Changing a minibinder against a bacterial acyltransferase

Our target is a bacterial acyltransferase, or possibly one domain of it: MNLRSTARSNPLGPNHPVIISTRRAGARLTIGDDFGMTGGSLVCDERISIGDRVWVGANTVIADTDFHPLQPQQRKAAPLDAKTAPIAIADDVFIGMDALILKGVSIGAGAVIGAGSVLRRDVPAGAIVAGNPAVVVGELTD

Our starting minibinder is: MESLPFSEDGLPFEALLLPTDPDGTSWIALFLAEFSLSKNKRIEIEQTLEELPDGTKERVVTITFASGKKLVIRPEDFQ

Every structure and every verdict on binding comes from a computed prediction of the interface, not from measurement.

1. We begin with W27Y/Q47A/R59I. The binder's Trp27 rests on target Ser21 and Arg23, Gln47 hydrogen-bonds to the target's Thr22–Ala25 loop, and Arg59 grazes that loop. By the model, this mutant is more likely to bind, and it becomes the parent sequence, our running best. Tyr27 keeps both contacts, Ala47 packs on Thr22 and retains the backbone bonds to target Gly26 and Ala27, and Ile59 lies against target Arg24. Smaller, uncharged side chains may suit this arginine-bearing loop, though we cannot separate the three changes.

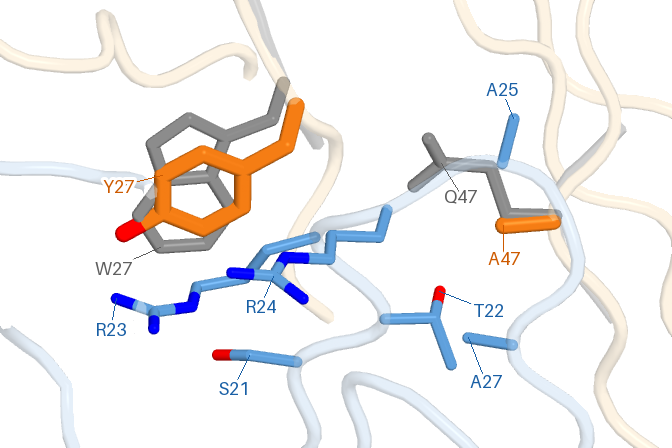
Q47A and W27Y beside target Ser21 to Ala25 and Ala27, with old side chains gray, new ones orange and target residues blue. Here and below, any dashes link polar atoms that lie close in one sampled model; the text goes by what most predictions agree on, which may be fewer bonds.

2. Next comes Y27W/A47Q/I59Q, which restores two starting residues and replaces the isoleucine lying on target Arg24. The model finds it less likely to bind, so the parent sequence stays. Gln47 hydrogen-bonds to target Thr22 again, but Gln59 only skims Arg24, and binder Leu49 leaves target Ala25. The extra hydrogen bond apparently does not make up for the lost packing.

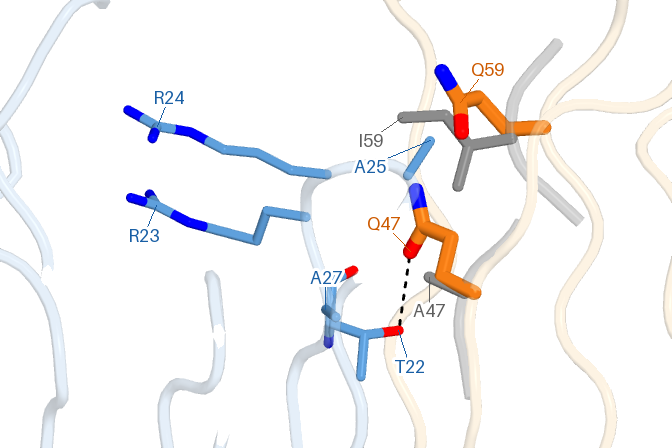
A47Q and I59Q near target Thr22, Arg23, Arg24, Ala25 and Ala27.

3. Now take F13L/F31A. Binder Phe13 has no steady contact with the target, while Phe31 sits on target Ile19. The result is more likely to bind, by the model, and both changes join the parent sequence. Leu13 stays out of contact and Ala31 hardly reaches the target. However, binder Leu37 moves from target Trp55 to Ile31 and gains a backbone bond with Asp34, while binder Asp21 meets target Leu80. Removing bulk may let the binder settle differently.

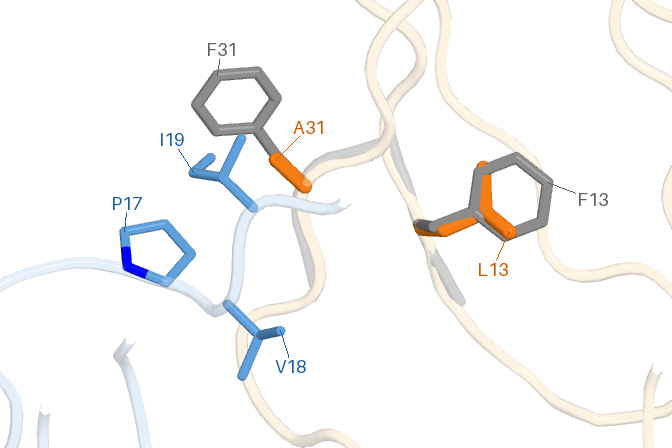
F31A and F13L, with target Pro17, Val18 and Ile19.

4. In P5T/D21S/R42P, binder Pro5 makes no lasting contact, Asp21 touches target Leu80, and Arg42 lies on target Gly32 and Asp33, with a backbone bond to Asp33. This one is less likely to bind, by the model, and we keep the parent sequence. Ser21 and Pro42 make only glancing contacts, and binder Leu37 loses its backbone bonds. Proline has no amide hydrogen to donate, which plausibly matters in this hydrogen-bonded loop.

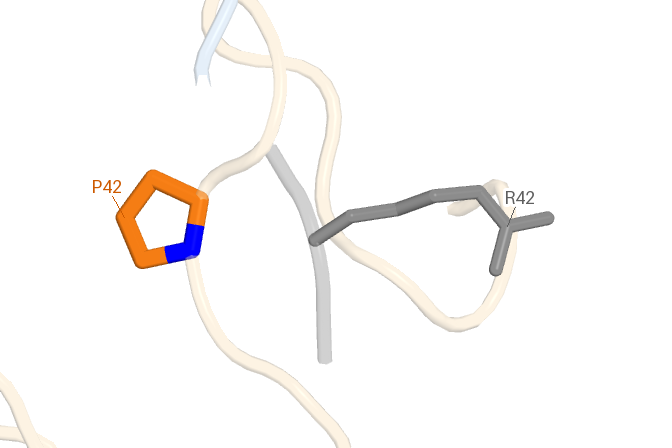
R42P, with the parent binder laid onto the mutant's pose and no target residue near enough to draw.

5. Y27T/K41H alters binder Tyr27, which rests on target Arg23, and Lys41, whose backbone bonds to target Asp33. The model rates the pair less likely to bind. Thr27 still reaches Arg23, but His41 loses its bond, and so do binder Ser38 and Asn40. The loop's looser hold on the target's two aspartates is a likely cause.

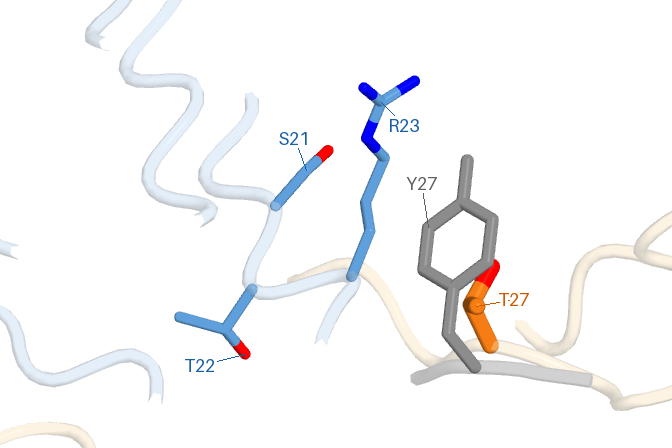
Y27T beside target Ser21, Thr22 and Arg23.

6. Consider I28T/S38L. Binder Ile28 just brushes target Thr22, and Ser38 pairs its backbone with target Asp34. Binding is much less likely, by the model. The pose shifts, Leu38 has no steady contact, and binder Phe35 and Leu37 both leave target Ile31. The loop may need a small polar residue at 38, although Thr28 could also disturb its own strand.

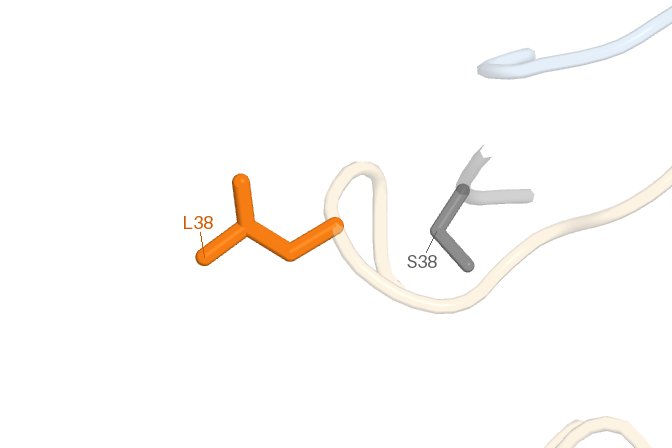
S38L, with the parent binder laid onto the mutant's pose and no target residue in drawing range.

7. With T20L/E34P/R42P, we change binder Thr20, which grazes target Leu80, Glu34, which has no steady partner, and Arg42, which holds target Gly32 and Asp33. The model makes this mutant far less likely to bind. It finds no pose it can trust, so we have no contacts to read. Two new prolines may restrict the loops too much.

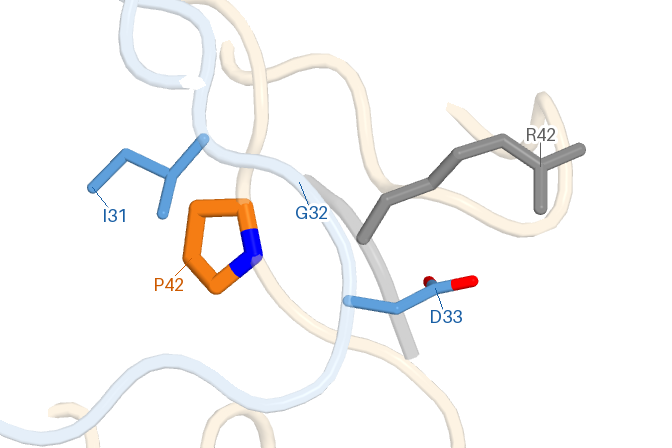
R42P, with the mutant laid onto the parent's pose, near target Ile31, Gly32 and Asp33.

8. I45L/A47K falls on one binder strand. Ile45 packs against target Ile20 and Leu29, Ala47 packs against target Thr22, and both pair with the target's backbone. By the model, the mutant is much less likely to bind. Again no reliable pose emerges. Lysine puts a long, positive side chain near target Arg23 and Arg24, and leucine favors strands less than isoleucine does, so either could be responsible.

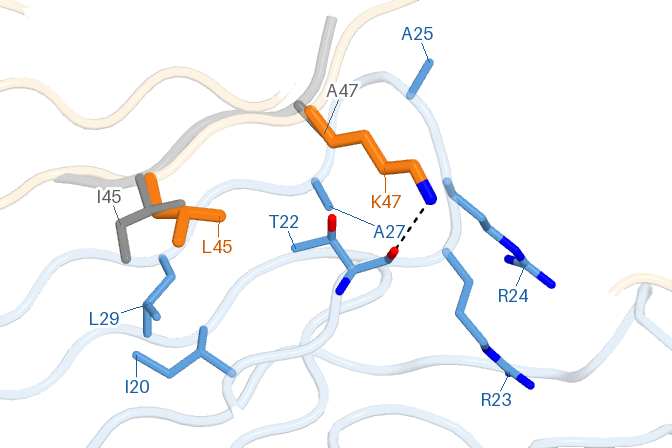
A47K and I45L among target Ile20, Thr22 to Ala25, Ala27 and Leu29.

9. We turn to L32M/L49F. Binder Leu32 packs on target Ile20 and pairs with Val18, while Leu49 covers target Ala25. This mutant comes out far less likely to bind, by the model. Yet both new residues keep those contacts, and binder Pro22 takes over from Asp21 at target Leu80. The contacts do not explain so large a drop.

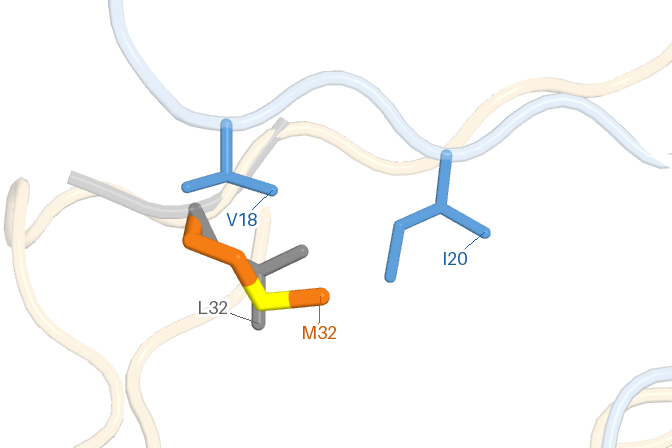
L32M beside target Val18 and Ile20.

10. Here is I28R/S36N, where binder Ile28 lightly touches target Thr22 and Ser36 lies against target Arg4. The model judges it much less likely to bind. The pose moves: Arg28 gains a backbone bond to target Ser21, but Asn36 loses contact, and binder Phe35 and Leu37 give up some hydrophobic packing. As with Thr28, losing the isoleucine may unsettle the strand.

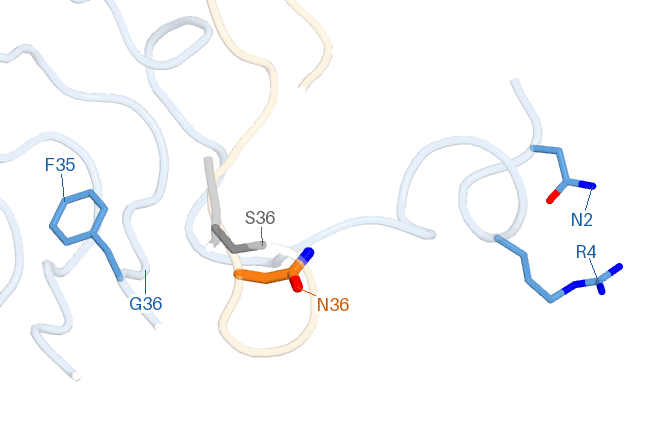
S36N with target Asn2, Arg4, Phe35 and Gly36.

11. L32F/R42P/L49E replaces the binder residues resting on target Ile20, on Gly32 and Asp33, and on Ala25, respectively. Together they are far less likely to bind, by the model. Phe32 keeps leucine's contacts, but binder Phe35 loses target Val18 and Ile20, perhaps crowded out by the new ring. Pro42 and Glu49 make only faint contact, and a new salt bridge from binder Lys41 to target Asp33 does not rescue the mutant.

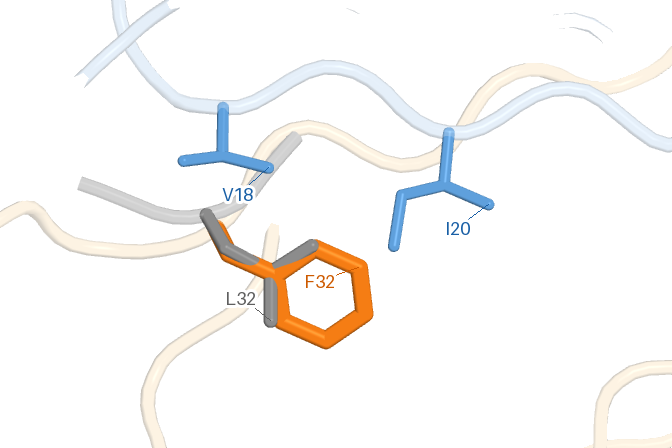
L32F next to target Val18 and Ile20.

12. Now A31F/A33I/S38A. The two binder alanines hover near target Pro17, and Ser38 has its backbone bond with target Asp34. The model sees a mutant much less likely to bind. Phe31 returns to target Ile19, Ala38 loses contact, and binder Leu37 lets go of target Ile31 and Asp34, undoing gains from mutant 3. Since even alanine loses the bond at 38, serine's hydroxyl may help shape the loop, though Phe31 could equally be responsible.

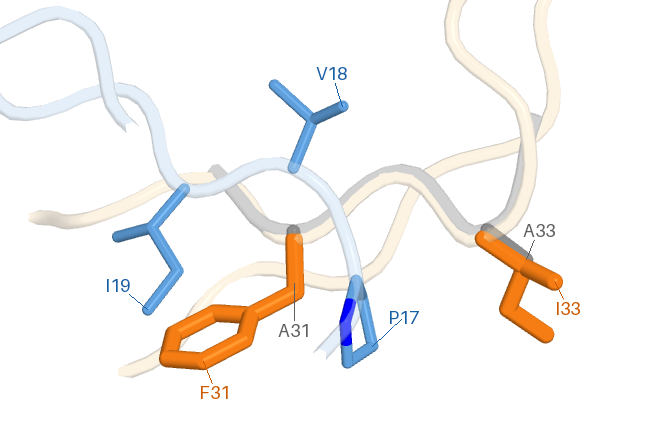
A31F and A33I near target Pro17, Val18 and Ile19.

13. D21A/L37N/I45S changes binder Asp21, on target Leu80, and two hydrophobic residues: Leu37, on target Ile31 and Phe35, and Ile45, on target Ile20 and Leu29. By the model, binding becomes far less likely. Ser45 gains a hydrogen bond to target Thr22 but loses its packing. Asn37 leaves its patch, and binder residues 38 to 40 lose their backbone bonds. Small polar groups are probably poor cover for this greasy surface.

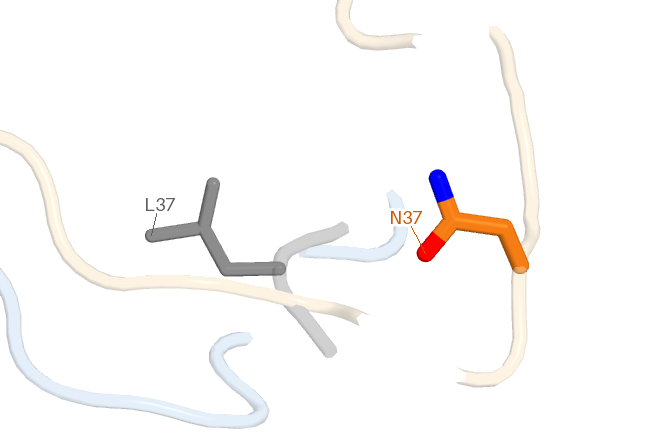
L37N, with the parent binder laid onto the mutant's pose and no target residue close enough to show.

14. In L30F/I59P, binder Leu30 pairs its backbone with target Ile20, and Ile59 rests on target Arg24. We get a mutant that is much less likely to bind, by the model. Phe30 loses the pairing, Pro59 loses contact, and binder residues 37 to 39 release target Asp34. Proline fits poorly within a strand, so the binder's own sheet may be distorted.

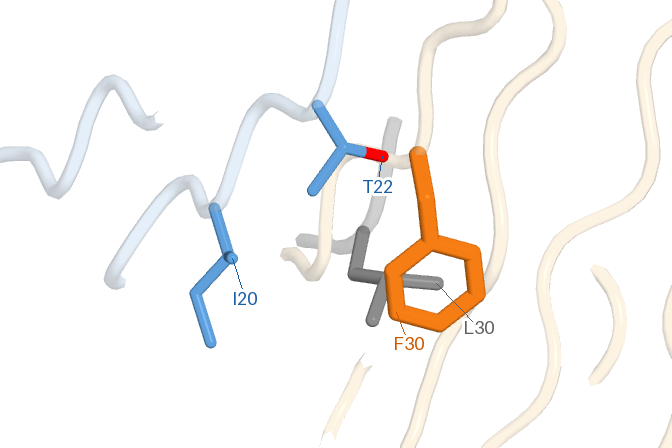
L30F near target Ile20 and Thr22, with the parent binder laid onto the mutant's pose.

15. Next is A29S/E44V/A47I. Binder Ala29 skims target Ile19 to Ser21, Glu44 forms a salt bridge with target Arg28, and Ala47 sits on target Thr22. The model calls it far less likely to bind. Ser29 hydrogen-bonds to target Ser21 and Ile47 touches more of the target's loop, but Val44 cannot make the salt bridge. Losing that charge pair, or crowding the loop, may outweigh the added contacts.

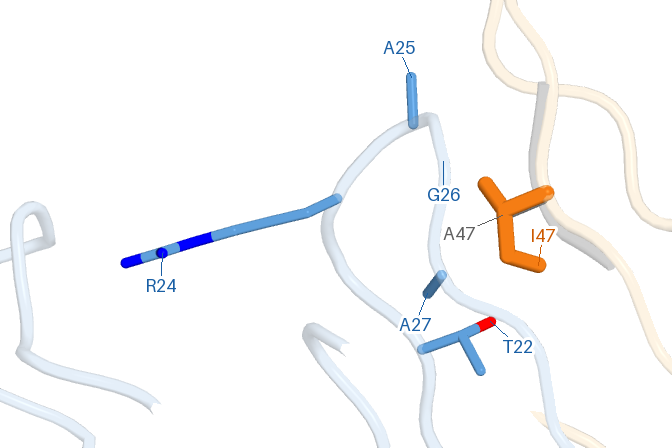
A47I against target Thr22 and Arg24 to Ala27.

16. L30V/S36I/N40K involves binder Leu30, paired with target Ile20, Ser36, on target Arg4, and Asn40, whose backbone bonds to target Asp33. This combination is much less likely to bind, by the model. Lys40 engages target Asp34 and Phe35, Ile36 loses contact, and the pose shifts. Binder Ile28 now pairs with Ile20, and Leu32 loses target Val18. The strand appears to have slipped into a less favorable register.

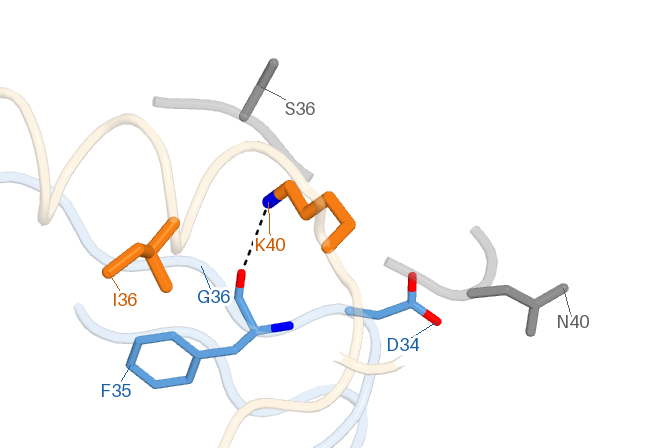
N40K and S36I near target Asp34, Phe35 and Gly36, with the parent binder laid onto the mutant's pose.

17. Take I43W/I45S/A47N. These binder residues pair with the target's backbone from Gly26 to Ile31, with Ile45 also packing on target Ile20 and Leu29, and Ala47 on Thr22. By the model, the mutant is far less likely to bind. The pairing survives, Trp43 covers the patch that Ser45 vacates, and Asn47 adds hydrogen bonds. But binder Leu32 loses target Ile20 and binder Phe35 loses target Val18, suggesting that tryptophan disrupts its neighbors' packing.

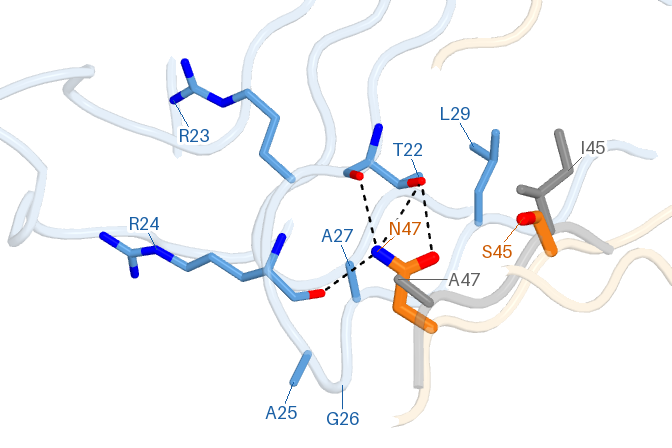
A47N and I45S with target Thr22 to Ala27 and Leu29.

18. A33I/L37Y changes binder Ala33, just touching target Pro17, and Leu37, which packs on target Ile31 and Phe35 and pairs with the target's backbone. The model finds this mutant less likely to bind. Ile33 adds little. Tyr37 moves to target Met37 and Trp55 and makes new hydrogen bonds, while binder Ser38 and Asn40 lose theirs. The ring seems to find another seat at the loop's expense.

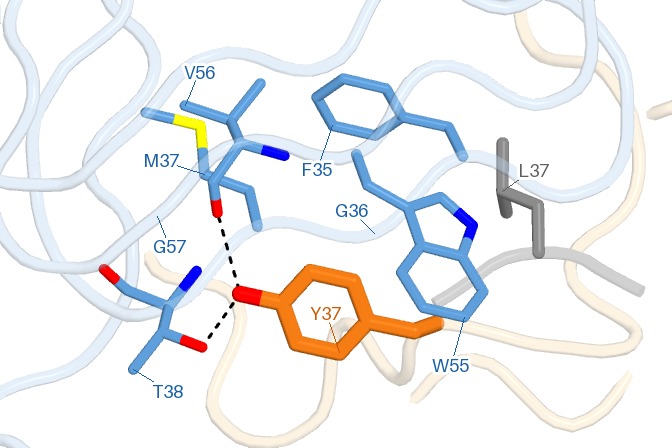
L37Y among target Phe35 to Thr38 and Trp55 to Gly57, with the parent binder laid onto the mutant's pose.

19. A29S/L37K alters binder Ala29, near target Ser21, and the same leucine on target Ile31 and Phe35. Binding is much less likely, by the model. Ser29 again bonds to Ser21, while Lys37 moves to target Trp55, and the binder's loop trades several backbone bonds for new ones at Asn40. A charged side chain probably cannot replace leucine on that hydrophobic patch.

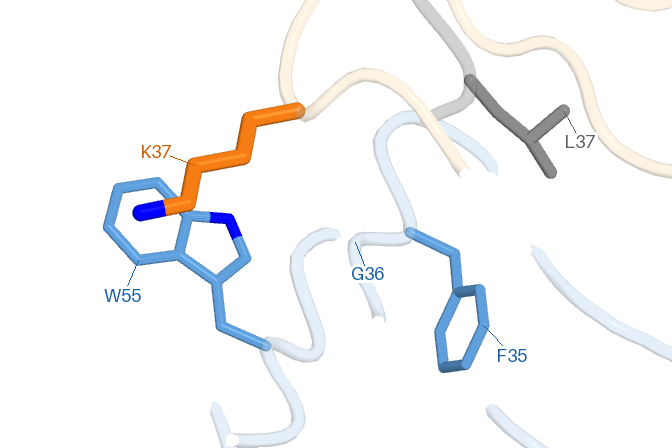
L37K near target Phe35, Gly36 and Trp55, with the parent binder laid onto the mutant's pose.

The best design overall is mutant 3, carrying F13L/W27Y/F31A/Q47A/R59I. It has a confidently predicted interface and, by the model, is far more likely to bind than the starting design. Its sequence is: MESLPFSEDGLPLEALLLPTDPDGTSYIALALAEFSLSKNKRIEIEATLEELPDGTKEIVVTITFASGKKLVIRPEDFQ

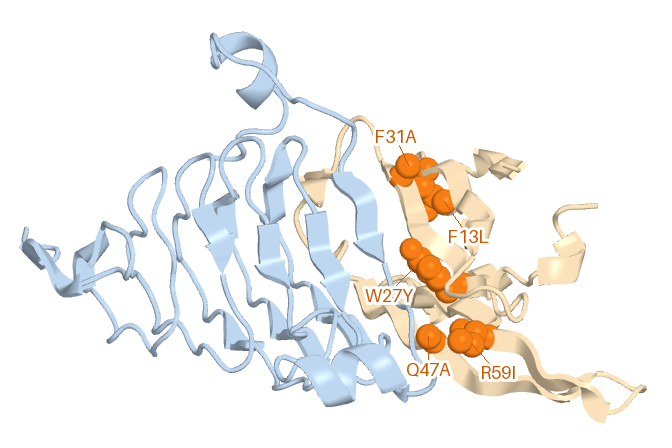
The final complex, with the target pale blue, the binder pale orange and side chains that differ from the start as orange spheres.

So what does this target want? The predictions favor a binder that pairs backbone with its exposed strands. Binder Leu30 and Leu32 pair with target Ile20 and Val18. Binder Phe35, Leu37 and Ser38 run along target Asp34 to Met37, and Ile43, Ile45 and Ala47 along target Gly26 to Ile31. Between those runs, the backbone of binder residues 39 to 42 holds target Asp33 and Asp34.

For side chains, the predictions favor hydrophobic Leu32, Phe35, Leu37 and Ile45 on the binder, covering target Val18, Ile20, Leu29, Ile31 and Phe35. They also favor an acid at binder position 44, facing target Arg28, serine at 36 and 38, alanine at 31 and 47, and hydrophobic contact at 49 and 59, against target Ala25 and Arg24.

They argue against proline at binder position 42, polar replacements for Leu37 or Ile45, and extra bulk at 31, 32, 43 or 47. Every mutant combines several changes, so these single-position preferences remain inferences. Across the series, keeping the strand pairing and the hydrophobic packing appears to matter more to predicted binding than adding side-chain hydrogen bonds.